Designing a minibinder against a DUF3343 domain-containing protein from Gudongella

Target sequence: MKREEYGIITFESTHHAMAAESYLKGQGIFTKTIPTPRDITLSCGLSIMIIKDDIERVKEFRSKGDFRSKAIYSLVIEDGNRKLEMLE

Starting binder sequence: PKKLKKFLKDYYGELYEEFAGFAEDVKKQIEDIYKSVKNEKKRKLVKKALDFIDENDLSEIEKELIYAIIVEIMSGSADEEFEKKFLEAIQ

This is the structural model for those sequences.
Amino acid sequence: MKREEYGIITFESTHHAMAAESYLKGQGIFTKTIPTPRDITLSCGLSIMIIKDDIERVKEFRSKGDFRSKAIYSLVIEDGNRKLEMLE
Amino acid sequence: PKKLKKFLKDYYGELYEEFAGFAEDVKKQIEDIYKSVKNEKKRKLVKKALDFIDENDLSEIEKELIYAIIVEIMSGSADEEFEKKFLEAIQ
């Protein structure tokens, strides 16, 4: 049984996504820019994917205003089933 | 373009088909932003990628993934080796 867990950061704009990518990479956080998952609405079409273990660090950076973002989600994929939950 | 499809599958792996979104508004924002990128090599690579999208009949998923890669290039996240492999894929 294969289970994958990620964080997904969404944005108001591509500019915000770019700035966040640069900032988080500079903090040593693995990031990958992805198309925004189709069940997330009212966001920029690009999002940043991070690993589960970095979610709390990223939430701390966001709370301090170190980068701008719209929301952070948990994405779990298990045996072809996906669950997406807004964390903040 | 067969080389591009292989590159995208290698980079995104199993996630290749999990995401889809609206590529058109991302395209407009990228076109507004890339002109301000000061690194000439990155700016040229981004323009090449945008032209490749216009010149080829790509799927919506392929376009969206290329836009995501462009953002990584413009943000400075992509290293030179990655950029070289990407450039080869869009020749």

All structures and binding outcomes here were computed, and none was checked by experiment.

1. Y12W/E64K was predicted to bind worse than the starting design, the first template. Binder Tyr12 had rested on target Lys32 and hydrogen-bonded to the Thr33 backbone. Tryptophan reached further, to target Ile34 and Pro35, but lost that bond. Binder Lys64 touched target Pro35 as glutamate had, so either the larger ring or the reversed charge could have been responsible.

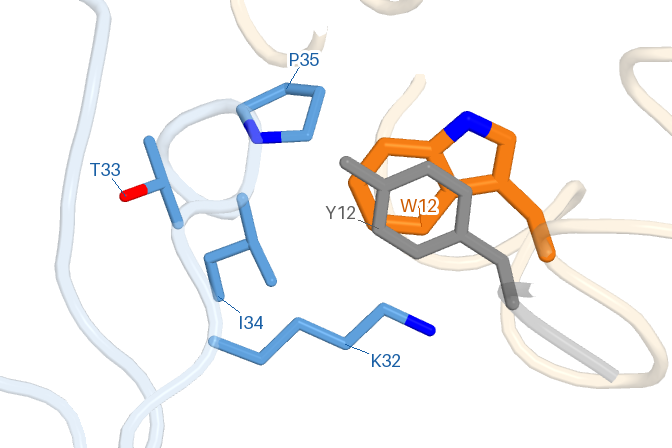
Y12W beside target Lys32, Thr33, Ile34 and Pro35, with the old side chain gray, the new one orange and target residues blue. The close-ups each come from a single predicted structure, whose polar contacts are dashed; some don't hold up in repeat predictions, and the text doesn't count them.

2. Y11H/A68P scored about level with the template, which was kept. Histidine preserved binder Tyr11's packing and backbone hydrogen bond with target Lys32, suggesting that another ring could serve. In the binder's fourth helix, Pro68 added target Pro35 and Leu46 to alanine's contacts with Thr33 and Ile34, while binder Tyr12 lost its hold on target Lys32 and Thr33.

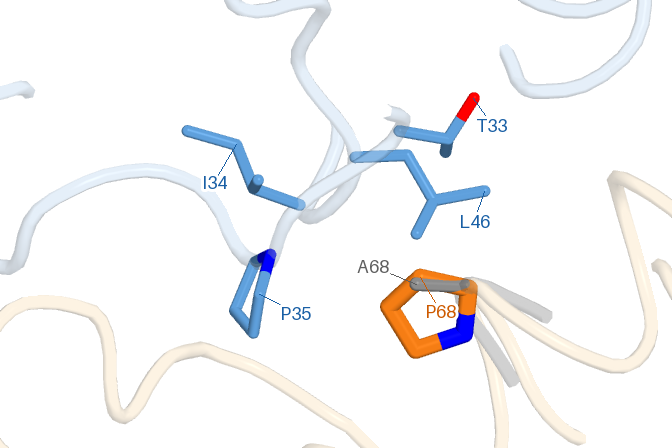
A68P with target Thr33, Ile34, Pro35 and Leu46.

3. Y11D/I33G was inferior by the score, and the binder could not be placed reliably. The mutations removed the ring lying on target Lys32 and the side chain covering target His15 and Met18. Glycine also tends to destabilize helices, but the cause remained uncertain.

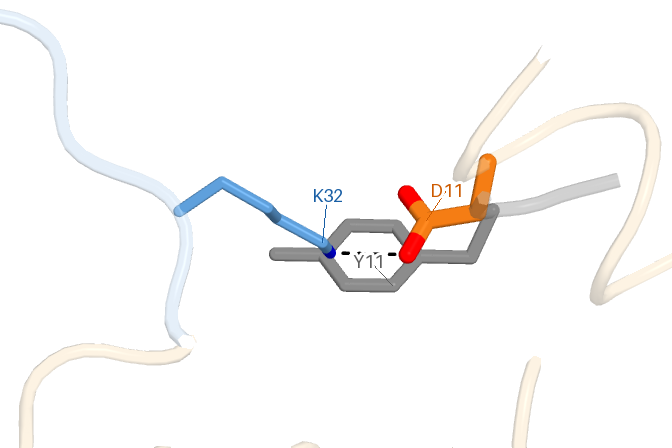
Y11D near target Lys32.

4. For Y11D/A68I, predicted binding was worse. Binder Asp11 formed a salt bridge with target Lys32 in place of tyrosine's packing and backbone bond. Binder Ile68 reached target Pro35 and Leu46, but binder Tyr12 and Gln29 lost hydrogen bonds to the target backbone. The new contacts apparently did not offset the losses.

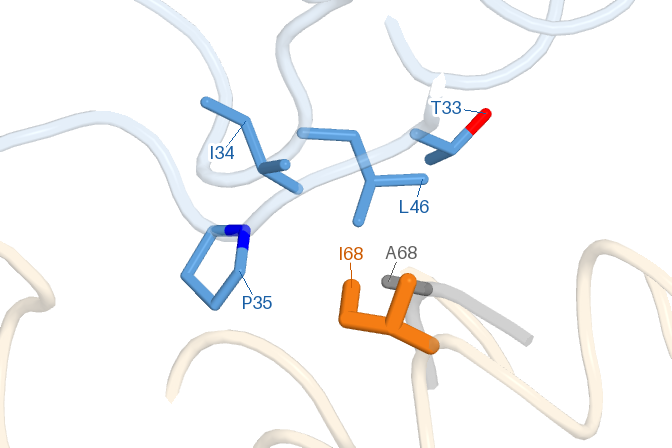
A68I with target Thr33, Ile34, Pro35 and Leu46.

5. F22Q was superior by the score and became the template. Binder Phe22, in a loop, had made no lasting contact with the target, and glutamine only grazed target Ile40 and Gly45. Such light contact explained little, though a polar amide may have suited this loop better than an unengaged hydrophobic ring.

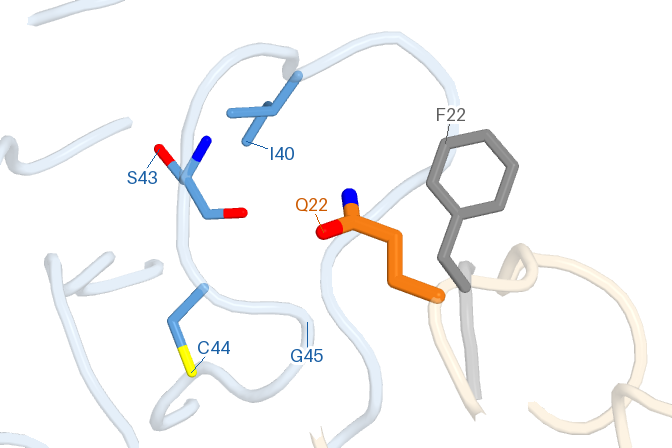
F22Q near target Ile40, Ser43, Cys44 and Gly45.

6. Y12F/L15H was predicted to bind worse than the new template. Lacking a hydroxyl, binder Phe12 lay against target Lys32 and Ile34 without bonding to the Thr33 backbone. The more polar His15 gave up binder Leu15's hydrophobic contact with target Met49. The salt bridge from binder Glu18 to target Arg82 also disappeared.

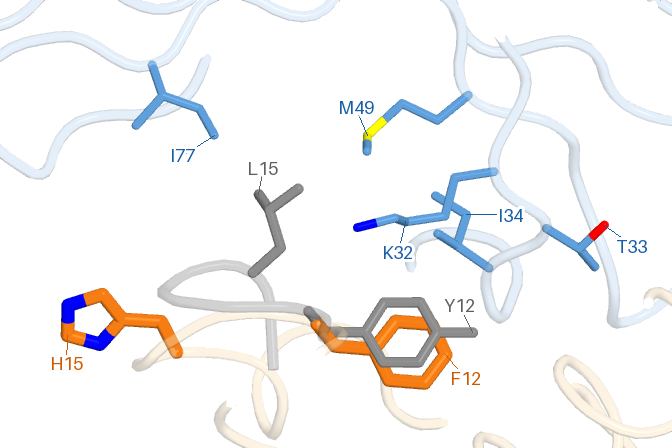
Y12F/L15H with target Lys32, Thr33, Ile34, Met49 and Ile77.

7. By the score, Y11Q/Q29S/L65I was inferior. Binder Gln11 lost tyrosine's contacts with target Lys32. Binder Ser29 still touched target Thr14 but seemed too short to reproduce glutamine's hydrogen bonds to its side chain and backbone. Binder Ile65 met target Pro35 just as leucine had, making it the least likely cause.

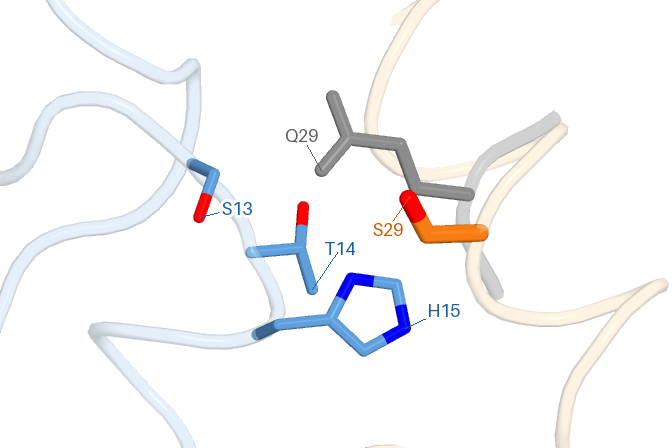
Q29S beside target Ser13, Thr14 and His15.

8. Q22N/I33V left predicted binding essentially unchanged and was not adopted. Both mutations shortened a binder side chain: Asn22 no longer reached the target, and Val33 kept target Met18 but lost Thr14 and His15. New contacts elsewhere, including a backbone bond from binder Glu18 to target Arg38, may have compensated.

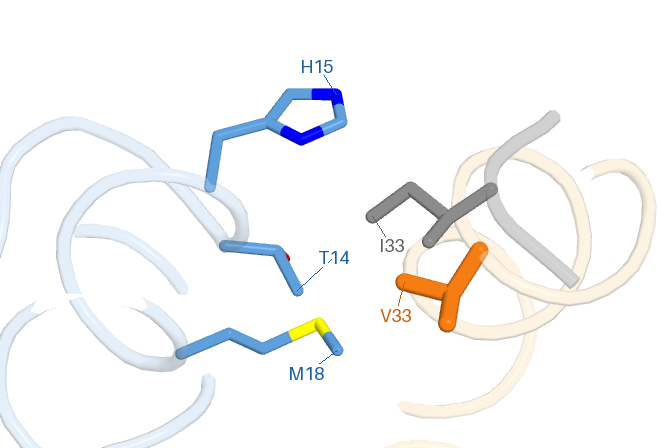
I33V with target Thr14, His15 and Met18.

9. V26N made no appreciable difference to the score, so valine stayed. In the binder's second helix, asparagine lay against target Gly45 and Leu46 as valine had, suggesting that this site tolerated a polar residue of similar size.

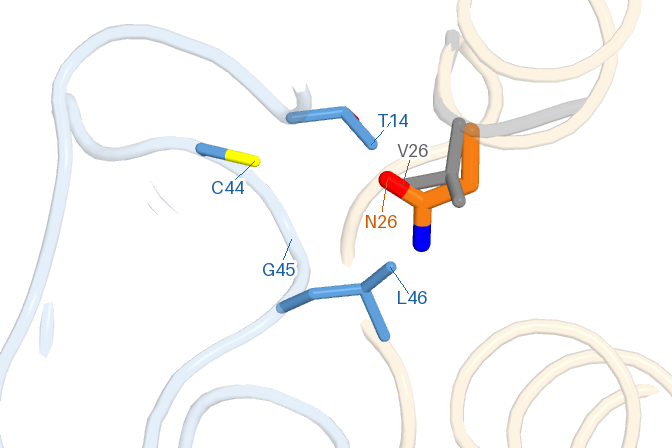
V26N with target Thr14, Cys44, Gly45 and Leu46.

10. Worse binding was predicted for Y12F/E18L/A78E. Binder Phe12 touched only target Ile34, losing tyrosine's contacts with Lys32 and Thr33. Binder Leu18 could lie against target Arg82 but could not pair with its charge as glutamate had. Binder position 78 stayed clear of the target, so the lost polar interactions were the likelier explanation.

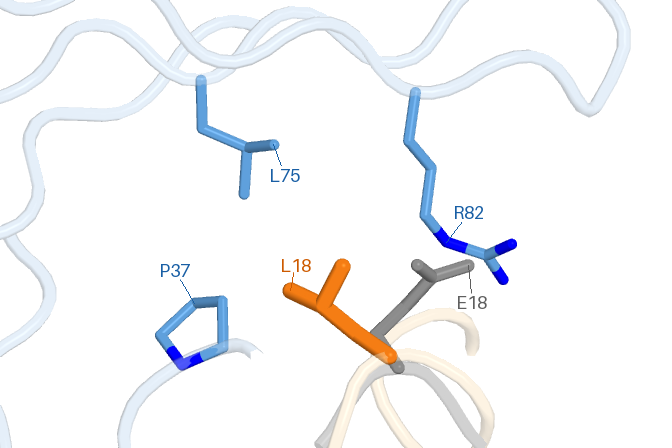
E18L near target Pro37, Leu75 and Arg82.

11. E17Q scored much like the template and was not carried forward. This binder loop position made no persistent target contact with either residue, consistent with its charge mattering little.

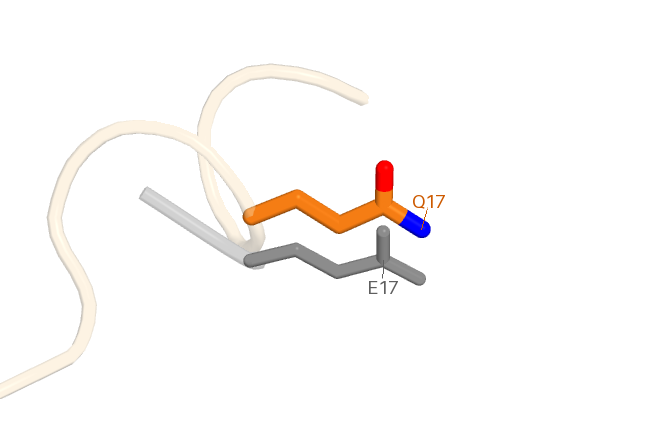
E17Q, with no target residue close enough to be drawn.

12. E18A/Y67F/A68T was far inferior by the score. Binder Ala18 lost the salt bridge to target Arg82, and binder Phe67 lost tyrosine's faint contact with target Leu46. Binder Thr68 added target Pro35 and Leu46, but placed a polar, β-branched side chain against a largely hydrophobic patch. No single mutation could be assigned the drop.

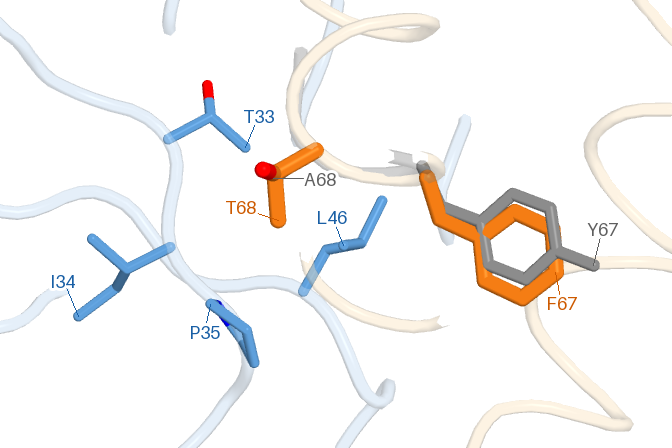
A68T/Y67F with target Thr33, Ile34, Pro35 and Leu46.

13. F19Y/V26I was predicted to bind better and replaced the template. Binder Phe19 had lain on target Ile34 and Pro35, whereas tyrosine rested on Arg38 and made a backbone-to-backbone hydrogen bond with it. Binder Ile26 kept valine's contacts with target Gly45 and Leu46. Binder Glu18 gained packing on target Pro37, and binder Ala20 on Thr36 and Gly45. The binder loop seemed better seated, although neither mutation was tested alone.

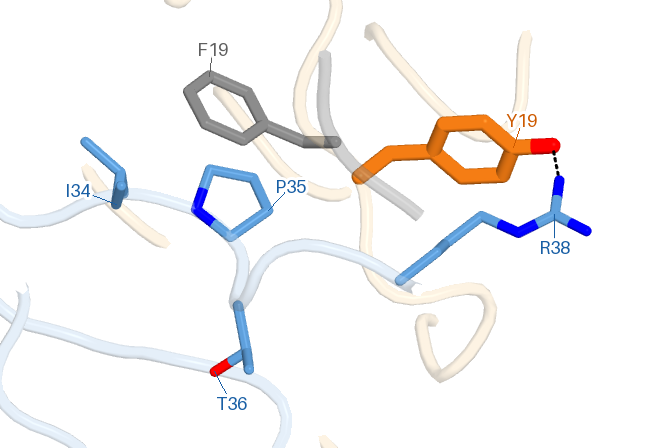
F19Y with target Ile34, Pro35, Thr36 and Arg38.

14. Predicted binding was much worse with I26M/S75A. Binder Met26 still met target Gly45 and Leu46, and binder Ala75 added target Met18 to serine's contact with Glu21, so the local contacts did not explain the size of the loss. Further away, binder Glu18 switched its salt bridge from target Arg82 to Arg38, hinting at a shifted loop.

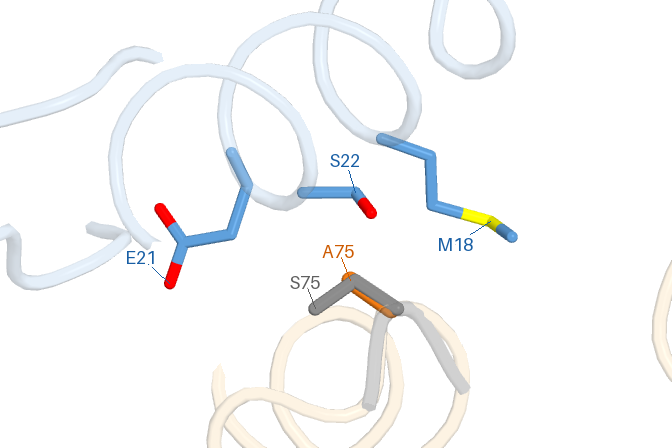
S75A beside target Met18, Glu21 and Ser22.

15. E72S was inferior by the score. Binder Glu72 had sat near the like charge of target Glu21, but had also packed on target Thr33 and bonded to its backbone. Serine replaced the repulsion with a hydrogen bond to Glu21 while losing both Thr33 contacts. In this background, the exchange appeared unfavorable.

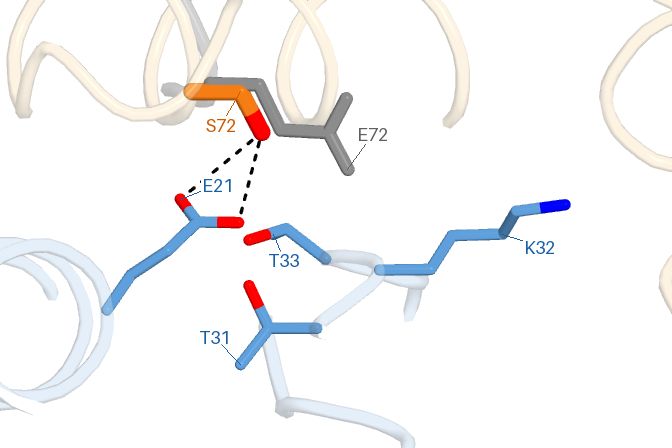
E72S with target Glu21, Thr31, Lys32 and Thr33.

16. E14Y/E18D/S77E was predicted to bind worse. Binder Tyr14 lost glutamate's salt bridge to target Lys2, and the shorter Asp18 paired with target Arg38 instead of Arg82. Binder Glu77 gained contacts with target Ser22 and Lys25, but lost serine's hydrogen bond to target Glu21 and brought a negative charge beside it. Any of these changes could have contributed.

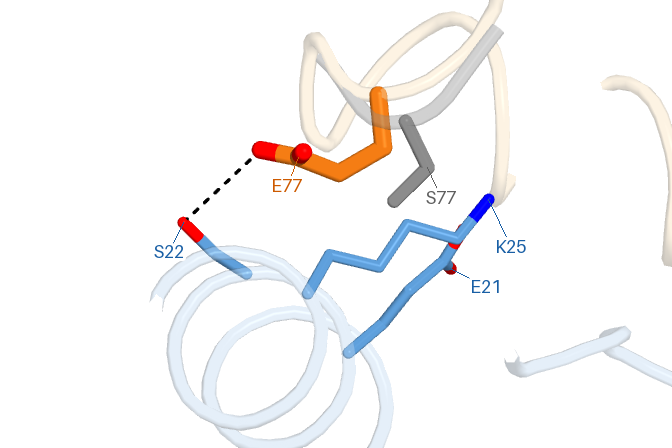
S77E beside target Glu21, Ser22 and Lys25.

17. A20S/E72S/S77A was superior by the score and became the template. Binder Ser20 kept alanine's backbone bond to target Thr36 and its packing on Thr36 and Gly45. Binder Ser72 now hydrogen-bonded to both target Glu21 and Thr33. Binder Ala77 still touched Glu21 but lost its hydrogen bond, while binder Ser75 gained one to that residue. Since E72S alone had scored worse, the gain presumably required one or both accompanying mutations.

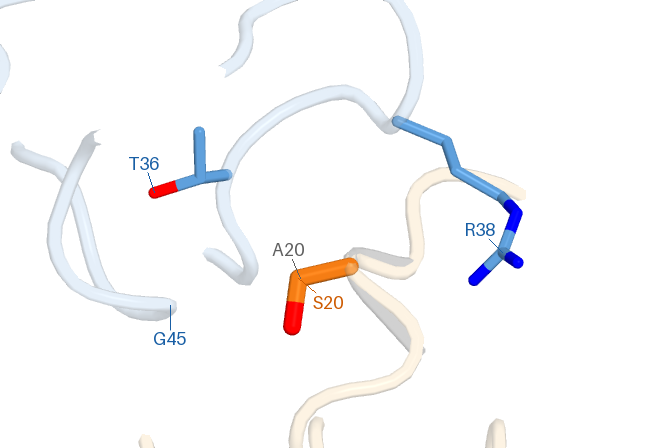
A20S with target Thr36, Arg38 and Gly45.

18. With L4I/V46I/I61V, the score barely moved, and the template was retained. These conservative hydrophobic exchanges lay in the binder's first, third and fourth helices, and none of the positions engaged the target before or after.

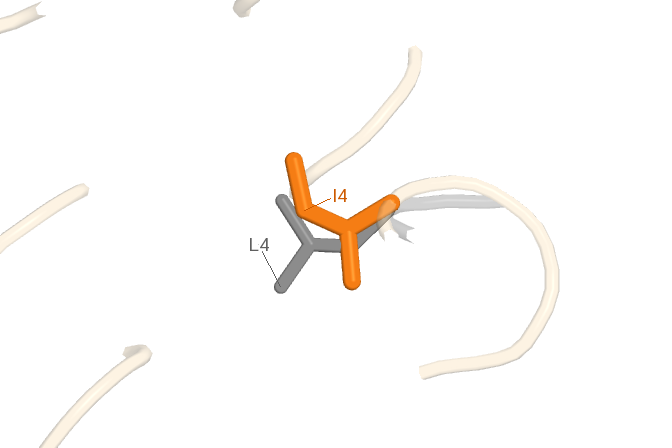
L4I, with no target residue near enough to be shown.

19. E64K/Y67N was predicted to bind far worse, and no dependable model of the complex emerged. Binder Glu64 had touched target Pro35, and binder Tyr67 had only brushed target Leu46. Such modest contacts did not account for the result; reversing a charge and removing a large ring may have disturbed the binder's fourth helix.

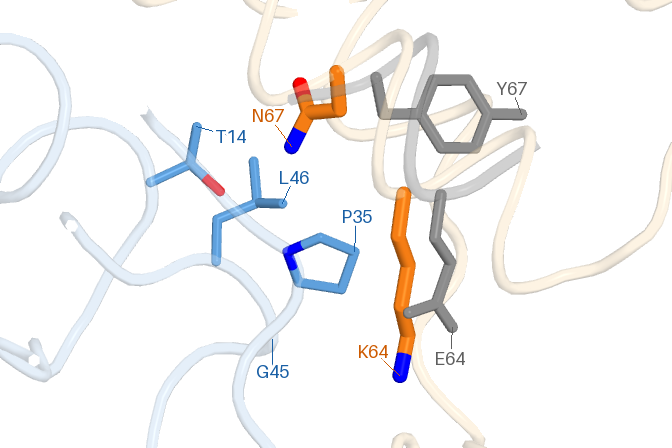
E64K/Y67N laid onto the template's pose, with target Thr14, Pro35, Gly45 and Leu46.

The best design was variant 17, carrying F19Y/A20S/F22Q/V26I/E72S/S77A. It was far superior to the start by the score, with a confidently predicted interface in which binder Gln22 hydrogen-bonded to the backbone of target Ser43 and Gly45.

Final binder sequence: PKKLKKFLKDYYGELYEEYSGQAEDIKKQIEDIYKSVKNEKKRKLVKKALDFIDENDLSEIEKELIYAIIVSIMSGAADEEFEKKFLEAIQ

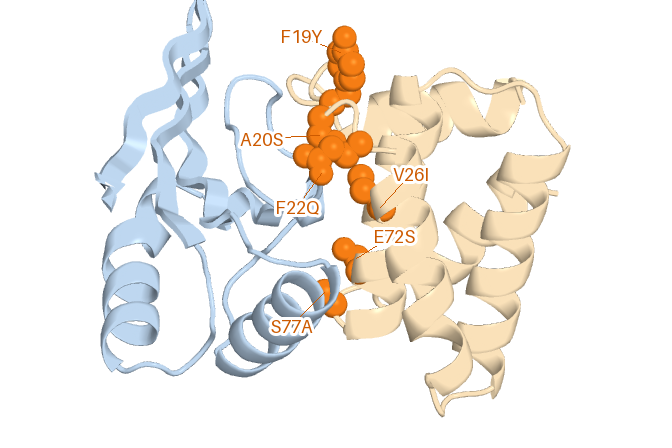
The final complex, with the target pale blue, the binder pale orange and side chains that differ from the start as orange spheres.

Against this target, the predictions favored a binder that followed the target's Lys32–Arg38 stretch. Rings at binder positions 11 and 12 covered target Lys32, with Tyr12 also bonding to the Thr33 backbone, while binder Tyr19 and Ser20 made backbone bonds to target Arg38 and Thr36. Nearby, the preferred binder residues were Glu18 opposite target Arg82, a polar amide at position 22, and Gln29 against target Thr14.

Hydrophobic packing came from binder Leu15 on target Met49, Ile26 on target Leu46, Leu65 and Ala68 on target Thr33–Pro35, and Ile33, Val71 and Met74 around target Met18. Beside target Glu21, the predictions favored small, uncharged side chains, with binder Ser72, Ser75 and Ala77 working as a set.

They disfavored variants that removed the ring at binder position 11, replaced binder Tyr12, Glu18 or Tyr67, introduced Lys64, put a β-branched residue at binder position 68, or combined Met26 with Ala75. These warnings came from combined mutations, so each individual cause remained an inference.